# Shaping a minibinder against a bacterial DUF5069 protein

The target was a bacterial DUF5069 domain-containing protein, possibly a single domain of it: MQVNGLRSPFQKGSGLYHFSRMLDKIRLHQAGQLPEEYHPNFGLRAGLDGHLCGFLGVEHADVYERVRQGGSDDEVAEWCFQRGLRPSKMQLRIWNEFARKFGWNDIAAKFLARMKQEDGLEHRTDIVTAFELIDLREGREGESPNET

The starting design was a 93-residue minibinder: SREDSERKLRKIIAELREFGAAEADLEEVRRLLGEDPAAAVDKADEVVDKLVAEHKFSEAQLKQLKAIRYRLPYLYFEVEVEQEEEAEERERQ

Predicted complex (target, then binder):
Amino acid sequence: MQVNGLRSPFQKGSGLYHFSRMLDKIRLHQAGQLPEEYHPNFGLRAGLDGHLCGFLGVEHADVYERVRQGGSDDEVAEWCFQRGLRPSKMQLRIWNEFARKFGWNDIAAKFLARMKQEDGLEHRTDIVTAFELIDLREGREGESPNET
Amino acid sequence: SREDSERKLRKIIAELREFGAAEADLEEVRRLLGEDPAAAVDKADEVVDKLVAEHKFSEAQLKQLKAIRYRLPYLYFEVEVEQEEEAEERERQ
């Protein structure tokens, strides 16, 4: 399903995979335009929103309120960095390598398998991460990870 | 948190009651919630299956039940991560 205004998790924001997508979900939610099927994952502590907020040392609810006040992605990122962690280059690499592999041989692997079953994708053994499944679901399969 | 996942499951219990789930089944979900939250989520999923099998719902009602069912895998995932965190904390102590 394509969702206007919702970027791929592969698209970096302030050096972070998933960050721009997390802000898009917040903006869509605040506008009443986030589809219902995205609500269970919204700000889920166990999911990528929760892990990104935990990595940055911020609460998803506080980011949500900051986004309501407006501003660019970079302004929201700077706000996060001042309240929590400003990641070093090495910390950015650690987050980005974790995030792009989320669902492969980790705590999310069973969850990813269940989501693939619900989509009838058990035969797609090449889809092994949440990022890949998200892009498939949203019509971006086979696109560049850094598409702008 | 454990408080958040328990609240989510109690809301699902209330929603399932409004669809006519048997009170004995809902009591079993509540009992499991206090002892084994992952099993409570599994039981709730079984209750949805039973409702769909035993009742003739409208398309609108089936859509609402699908929305409830769609939430259950995410809740199960949250509970698994919480249990892993609790186990790690015990090992450090």

The target site combined a helical surface, including Phe111, Arg114 and Met115, with a loop running through Leu44, Arg45 and Ala46. The binder met it mainly with its fourth helix. There, binder Tyr74 lay against target Pro40, Asn41, Leu44, Phe111 and Met115, binder Phe77 sat nearby, and binder Glu80 and Glu85 formed salt bridges.

All structures and outcomes here are in silico predictions, not measurements. Each round made one substitution in the parent sequence, meaning the best design up to that point, and was compared with it.

## The aromatic face of helix 4

Round 1 made p.Tyr76Arg, and predicted affinity improved. The binder's tyrosine had rested against target Arg114, so the arginine brought like charges together, and binder Glu80 also lost its salt bridge to target Lys110. However, binder Val81 and Glu84 both gained contact with target Ile107. That extra packing may have outweighed the electrostatic cost, though the new side chain's own contacts did not explain the gain. Arg76 joined the parent sequence.

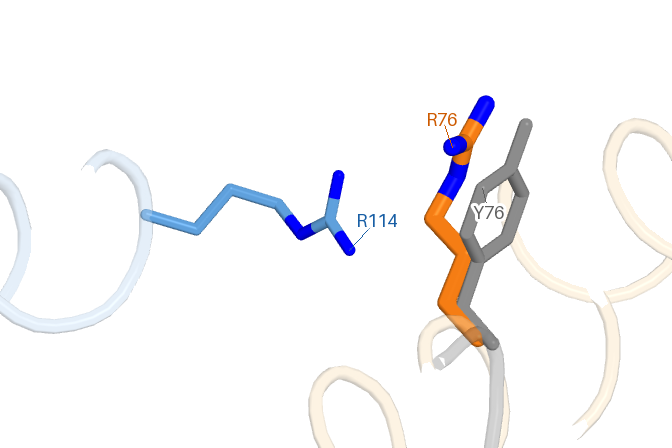
The p.Tyr76Arg substitution beside target Arg114, with the old side chain in gray, the new one in orange and the target in blue. Dashes in these pictures mark polar contacts in a single prediction; the text goes by what most predictions agree on, which may be fewer bonds.

With p.Tyr74Trp in round 2, modelled affinity stayed about where it was. The binder's larger ring still met target Pro40, Asn41, Leu44 and Phe111, but both it and binder Pro73 lost touch with target Met115. The broad patch seemed to accept either aromatic without rewarding extra bulk, and Tyr74 stayed.

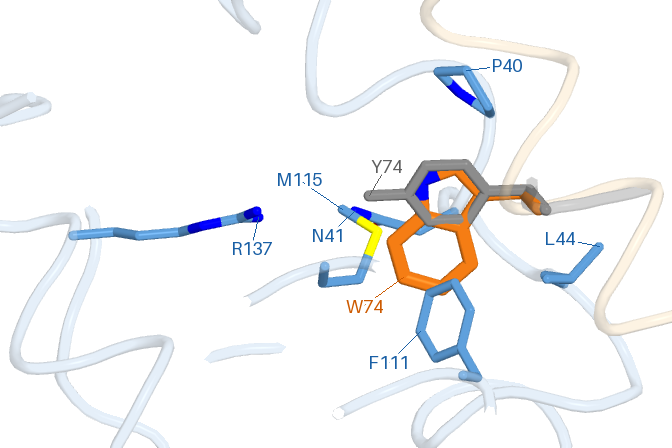
The p.Tyr74Trp substitution among target Pro40, Asn41, Leu44, Phe111, Met115 and Arg137.

## The rim around target Ile107 and Leu44

When the binder took on p.Glu84Phe in round 3, its predicted engagement with the target was preserved. Glutamate and phenylalanine both leaned on target Ile107. An aromatic ring is the more natural partner for isoleucine, but it found no further contact and was not kept.

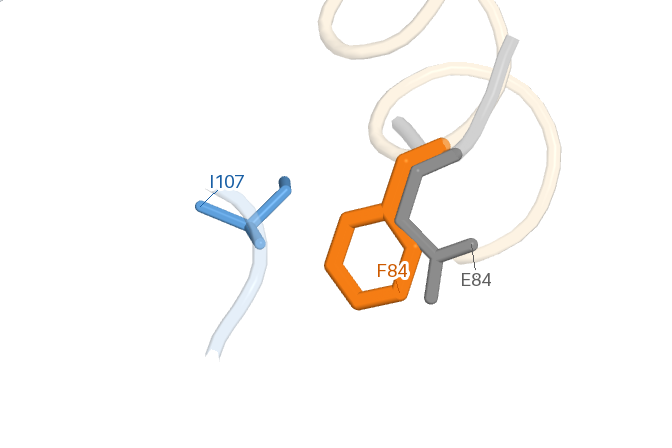
The p.Glu84Phe substitution next to target Ile107.

Round 4's p.Lys8Pro was computed to be binding-neutral. Lys8, in the binder's first helix, had only grazed target Leu44, and proline made no lasting contact. Elsewhere, binder Glu78 gained a hydrogen bond to the backbone of target Ala46, and binder Glu82 a salt bridge to target Arg45. These brought no net benefit, and since proline tends to strain a helix, costs and gains may have cancelled. Lys8 remained.

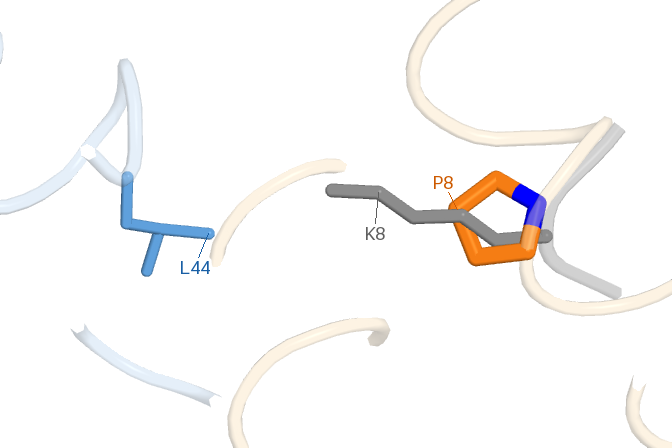
The p.Lys8Pro substitution near target Leu44.

For p.Glu84Ile in round 5, predicted affinity was essentially unaltered. The binder's branched hydrocarbon met target Ile107 just as the glutamate had. Together with the phenylalanine result, this suggested that the spot was too peripheral to reward hydrophobicity, and the parent sequence stood.

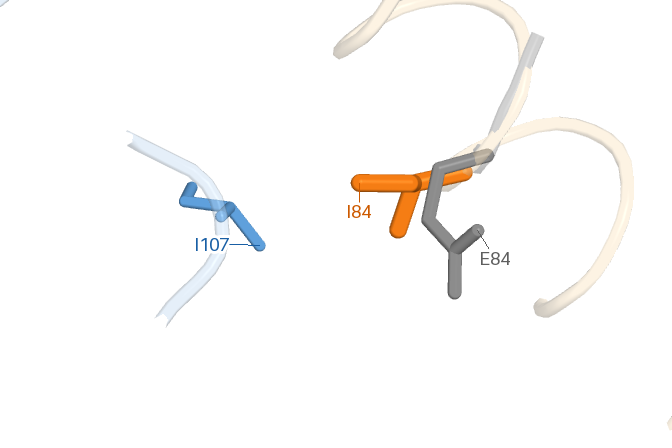
The p.Glu84Ile substitution next to target Ile107.

With p.Val81Asn in round 6, computed affinity again held steady. The binder's valine had spanned target Ala46 and Ile107, whereas the polar asparagine touched only Ala46. Val81 was retained, but its contact with Ile107 appeared dispensable, which cautioned against crediting that contact alone for round 1.

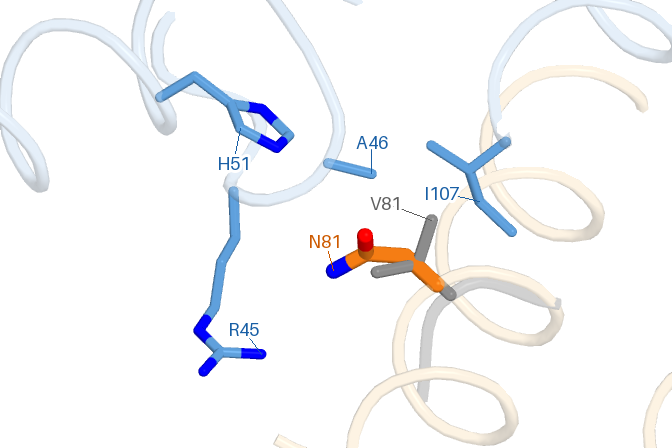
The p.Val81Asn substitution with target Arg45, Ala46, His51 and Ile107.

## Between target Ala46 and Phe111

Once the binder took on p.Phe77Leu in round 7, its predicted engagement was enhanced. Phenylalanine had touched target Ala46, Phe102, Ala108 and Phe111, and leucine kept all but Phe102. The smaller side chain may have let the helix settle differently, because contacts shifted well beyond it.

Binder Asp45 gained a salt bridge to target Arg114, replacing the one from binder Glu80, and binder Tyr70 reached target Met115. Binder Arg76 was no longer close to the target's Arg114, although binder Arg69 now was. Leu77 was carried forward.

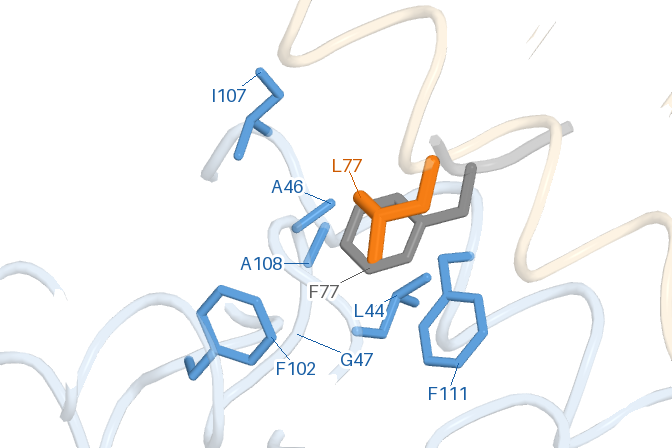
The p.Phe77Leu substitution among target Leu44, Ala46, Gly47, Phe102, Ile107, Ala108 and Phe111.

## The charges around target Arg114

Round 8's p.Arg69Leu was a predicted loss for binding. The binder's arginine had sat close to the like charge of target Arg114, while leucine only brushed that residue. Removing an apparent repulsion might have been expected to help, so the contacts left this result unexplained. Perhaps a hydrophobic side chain suited these charged surroundings poorly. Arg69 stayed.

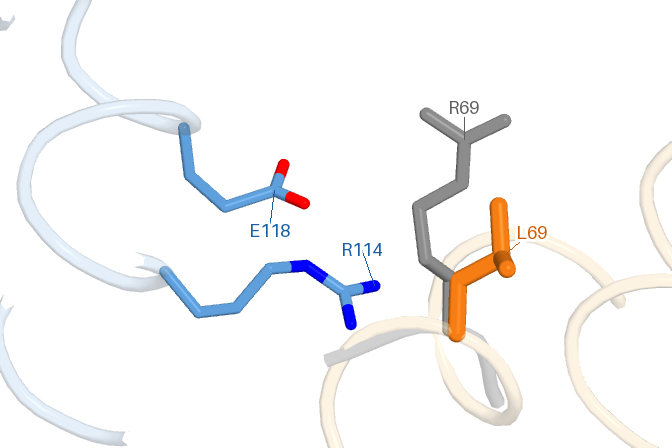
The p.Arg69Leu substitution near target Arg114 and Glu118.

Predicted affinity was also compromised by p.Asp45Ile in round 9. The aspartate, on the binder's third helix, had formed a salt bridge with target Arg114, and isoleucine could only rest against it. Binder Tyr70 lost its contact with target Met115 and its hydrogen bond to target Arg137, while binder Arg76 was again near target Arg114. Binder Glu78 gained contact with target Leu44, and binder Arg69 left the vicinity of target Arg114, but neither made up the difference. The lost charge pair was the likeliest cause, and Asp45 was retained.

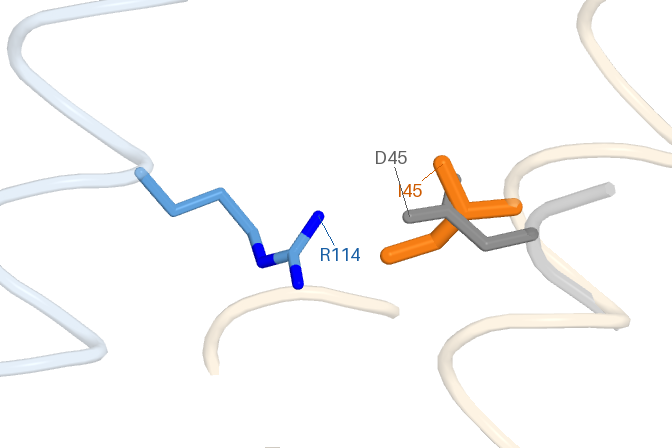
The p.Asp45Ile substitution beside target Arg114.

## Along the target helix, from Phe111 to Asp119

With p.Pro73Ile in round 10, modelled affinity rose. The binder's proline had touched target Phe111, Arg114 and Met115, and isoleucine kept these while extending to target Glu118. Binder Lys66 gained a salt bridge and a backbone hydrogen bond with that glutamate, and binder Arg69 also came against it. Binder Tyr70, meanwhile, gave up target Glu37 and Arg137.

Isoleucine offers more nonpolar surface and restores the backbone hydrogen bond that proline cannot donate, so both packing and helix geometry plausibly contributed. Ile73 entered the parent sequence.

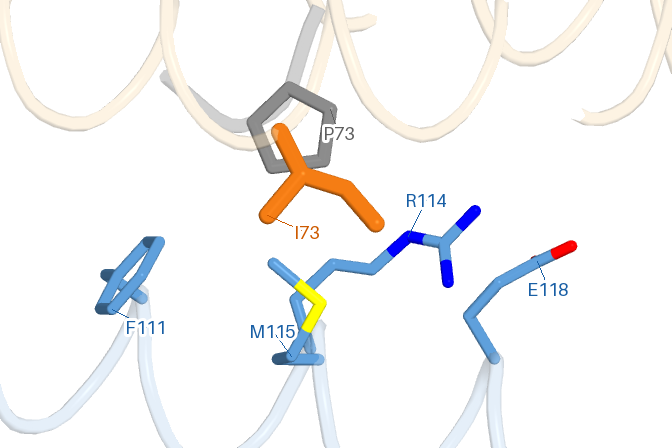
The p.Pro73Ile substitution against target Phe111, Arg114, Met115 and Glu118.

When the binder took on p.Tyr70Arg in round 11, its engagement was predicted to be preserved. Tyrosine had lain against target Met115 and Glu118 and hydrogen-bonded to target Asp119. Arginine kept Met115 and made a salt bridge to Asp119, but lost Glu118 and approached the positive charge of target Arg137. The trade appeared even, and Tyr70 stayed.

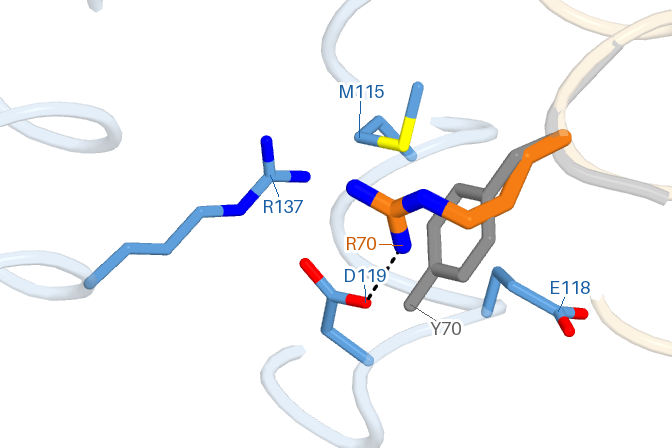
The p.Tyr70Arg substitution with target Met115, Glu118, Asp119 and Arg137.

Round 12's p.Ile73Phe was a large predicted loss for binding. The ring touched the same target residues as isoleucine had: Phe111, Arg114, Met115 and Glu118. Yet binder Lys66 lost both its bonds to target Glu118, and binder Tyr74 lost target Met115. The bulky, rigid ring probably propped the helices apart, showing how an unchanged set of neighbors can conceal a poorer fit. Ile73 remained.

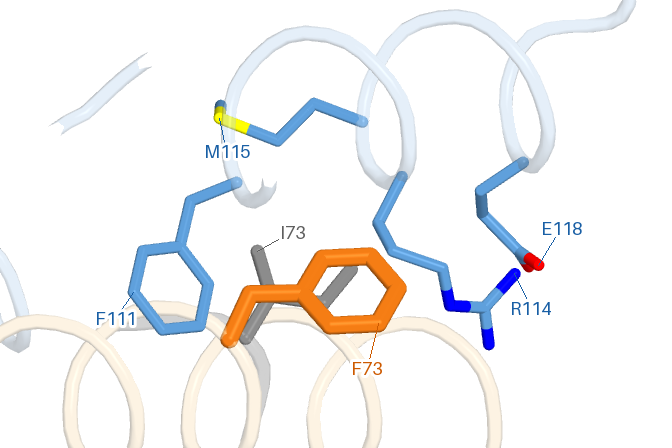
The p.Ile73Phe substitution against target Phe111, Arg114, Met115 and Glu118.

## Back toward the target loop

For p.Leu77Met in round 13, computed affinity was compromised. The binder's methionine kept target Ala46 and Phe111 but missed target Ala108. Farther along, binder Ile73 and Lys66 lost target Glu118, with the lysine switching to target Asp119. New contacts from binder Tyr70 to the target's Met115 backbone and from binder Arg76 to target Phe111 did not compensate. Compact, branched leucine seemed to seat the helix better than either a flexible chain or an aromatic ring, and it was kept.

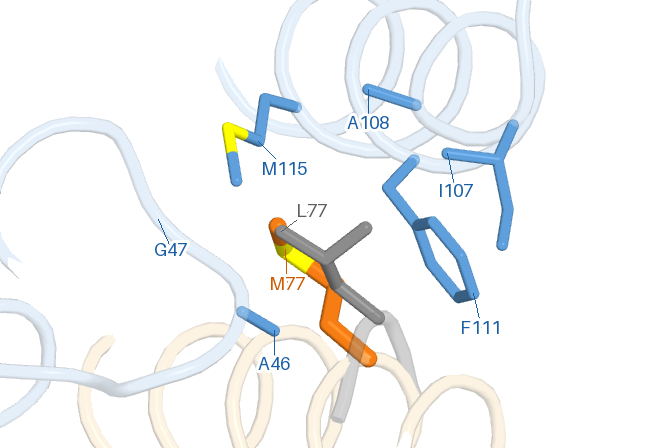
The p.Leu77Met substitution among target Ala46, Gly47, Ile107, Ala108, Phe111 and Met115.

With p.Glu85Asp in round 14, predicted affinity hardly moved. The binder's glutamate had formed a salt bridge with target Arg45, while the shorter aspartate held no stable contact. That bridge was probably worth little, as is common where water competes for charges at an interface's edge. Glu85 stayed.

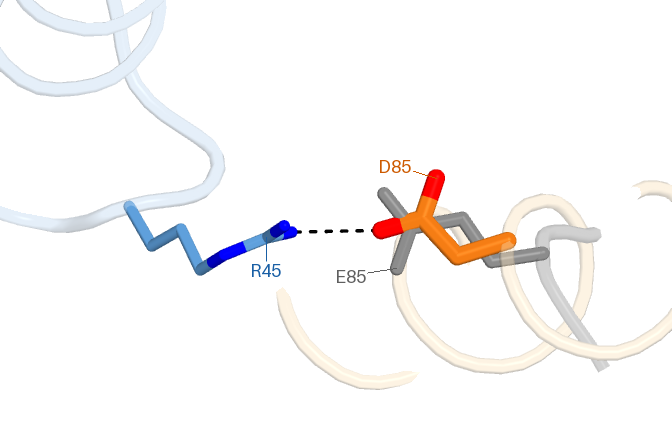
The p.Glu85Asp substitution near target Arg45.

When the binder took on p.Glu78Asp in round 15, its modelled engagement was maintained. Glutamate had touched target Ala46, and aspartate added a hydrogen bond to that residue's backbone and a contact with target Leu44. Binder Arg76 also lost an unfavorable proximity to target Lys110. The contacts looked better and did not account for the flat result. Glu78 was retained.

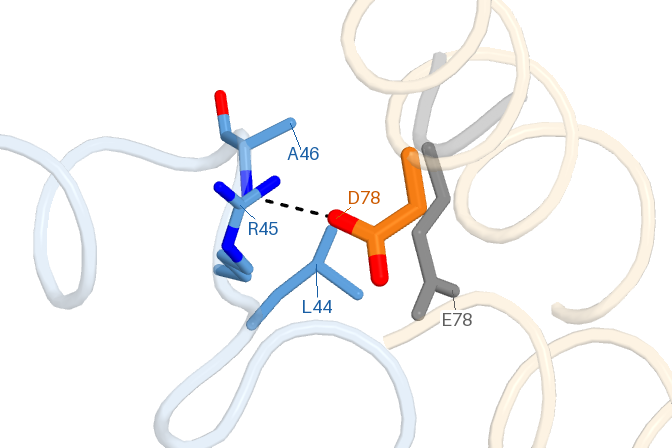
The p.Glu78Asp substitution beside target Leu44, Arg45 and Ala46.

## The flanks of the site

Round 16's p.Arg69Glu was predicted to be binding-neutral. In this parent sequence, the binder's arginine formed a salt bridge with target Glu118 while lying near target Arg114. Glutamate reversed the arrangement, pairing with Arg114 while resting against the like-charged Glu118. Either charge thus met both attraction and repulsion, which probably explained the tie, and Arg69 remained.

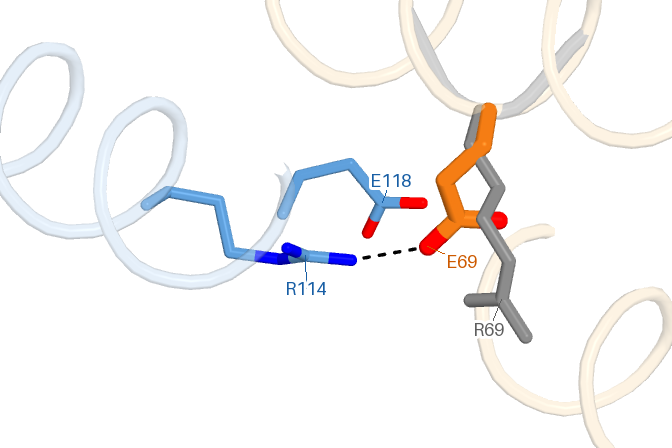
The p.Arg69Glu substitution between target Arg114 and Glu118.

For p.Glu84Gln in round 17, predicted affinity was about the same. The binder's neutral amide lay against target Ile107 as the acid had, suggesting again that charge mattered little here. Glu84 stayed.

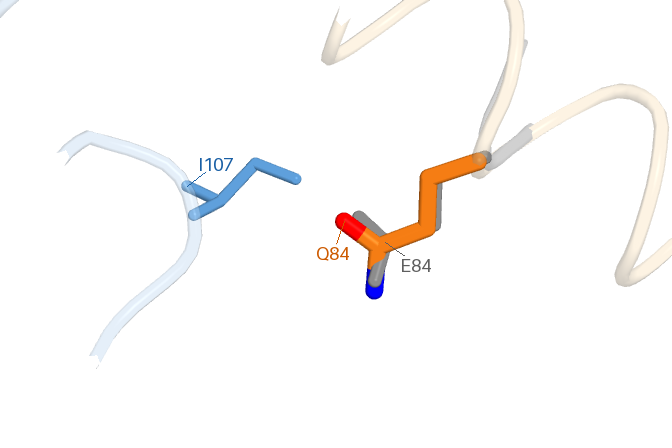
The p.Glu84Gln substitution next to target Ile107.

## What this target wants from a binder

The best design overall came from round 10 and carried p.Tyr76Arg, p.Phe77Leu and p.Pro73Ile. Its interface was modelled with confidence, and its predicted binding was far better than that of the starting design.

Its sequence was: SREDSERKLRKIIAELREFGAAEADLEEVRRLLGEDPAAAVDKADEVVDKLVAEHKFSEAQLKQLKAIRYRLIYLRLEVEVEQEEEAEERERQ

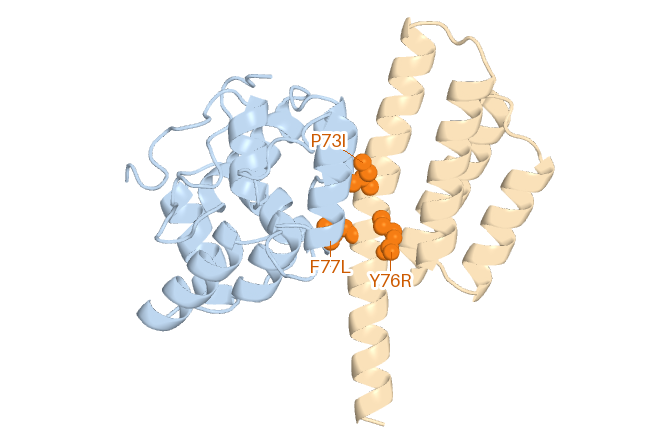
The final complex, with the target in pale blue, the binder in pale orange and the side chains that differ from the start as orange spheres.

The predictions favored a helix with medium-sized, branched hydrophobic side chains facing target Phe111: isoleucine at binder position 73 and leucine at 77. Beside them, either tyrosine or tryptophan at 74 covered the patch around target Pro40 and Leu44. Phenylalanine at 73 was the clearest thing to avoid, while proline there and phenylalanine or methionine at 77 also fared less well.

Around that core, the predictions favored aspartate at binder position 45 to pair with target Arg114, and arginine over tyrosine at 76. Position 69 accepted either charge, and hydrophobic replacements at 45 or 69 were disfavored. The bonds from binder Lys66 to target Glu118 looked worth preserving, since they appeared with one predicted gain and vanished in two losses, although Lys66 itself was never varied. Binder positions 8, 70, 78, 81, 84 and 85 tolerated the substitutions tried without rewarding them, so the predictions put the fit of the core ahead of extra contacts at the rim.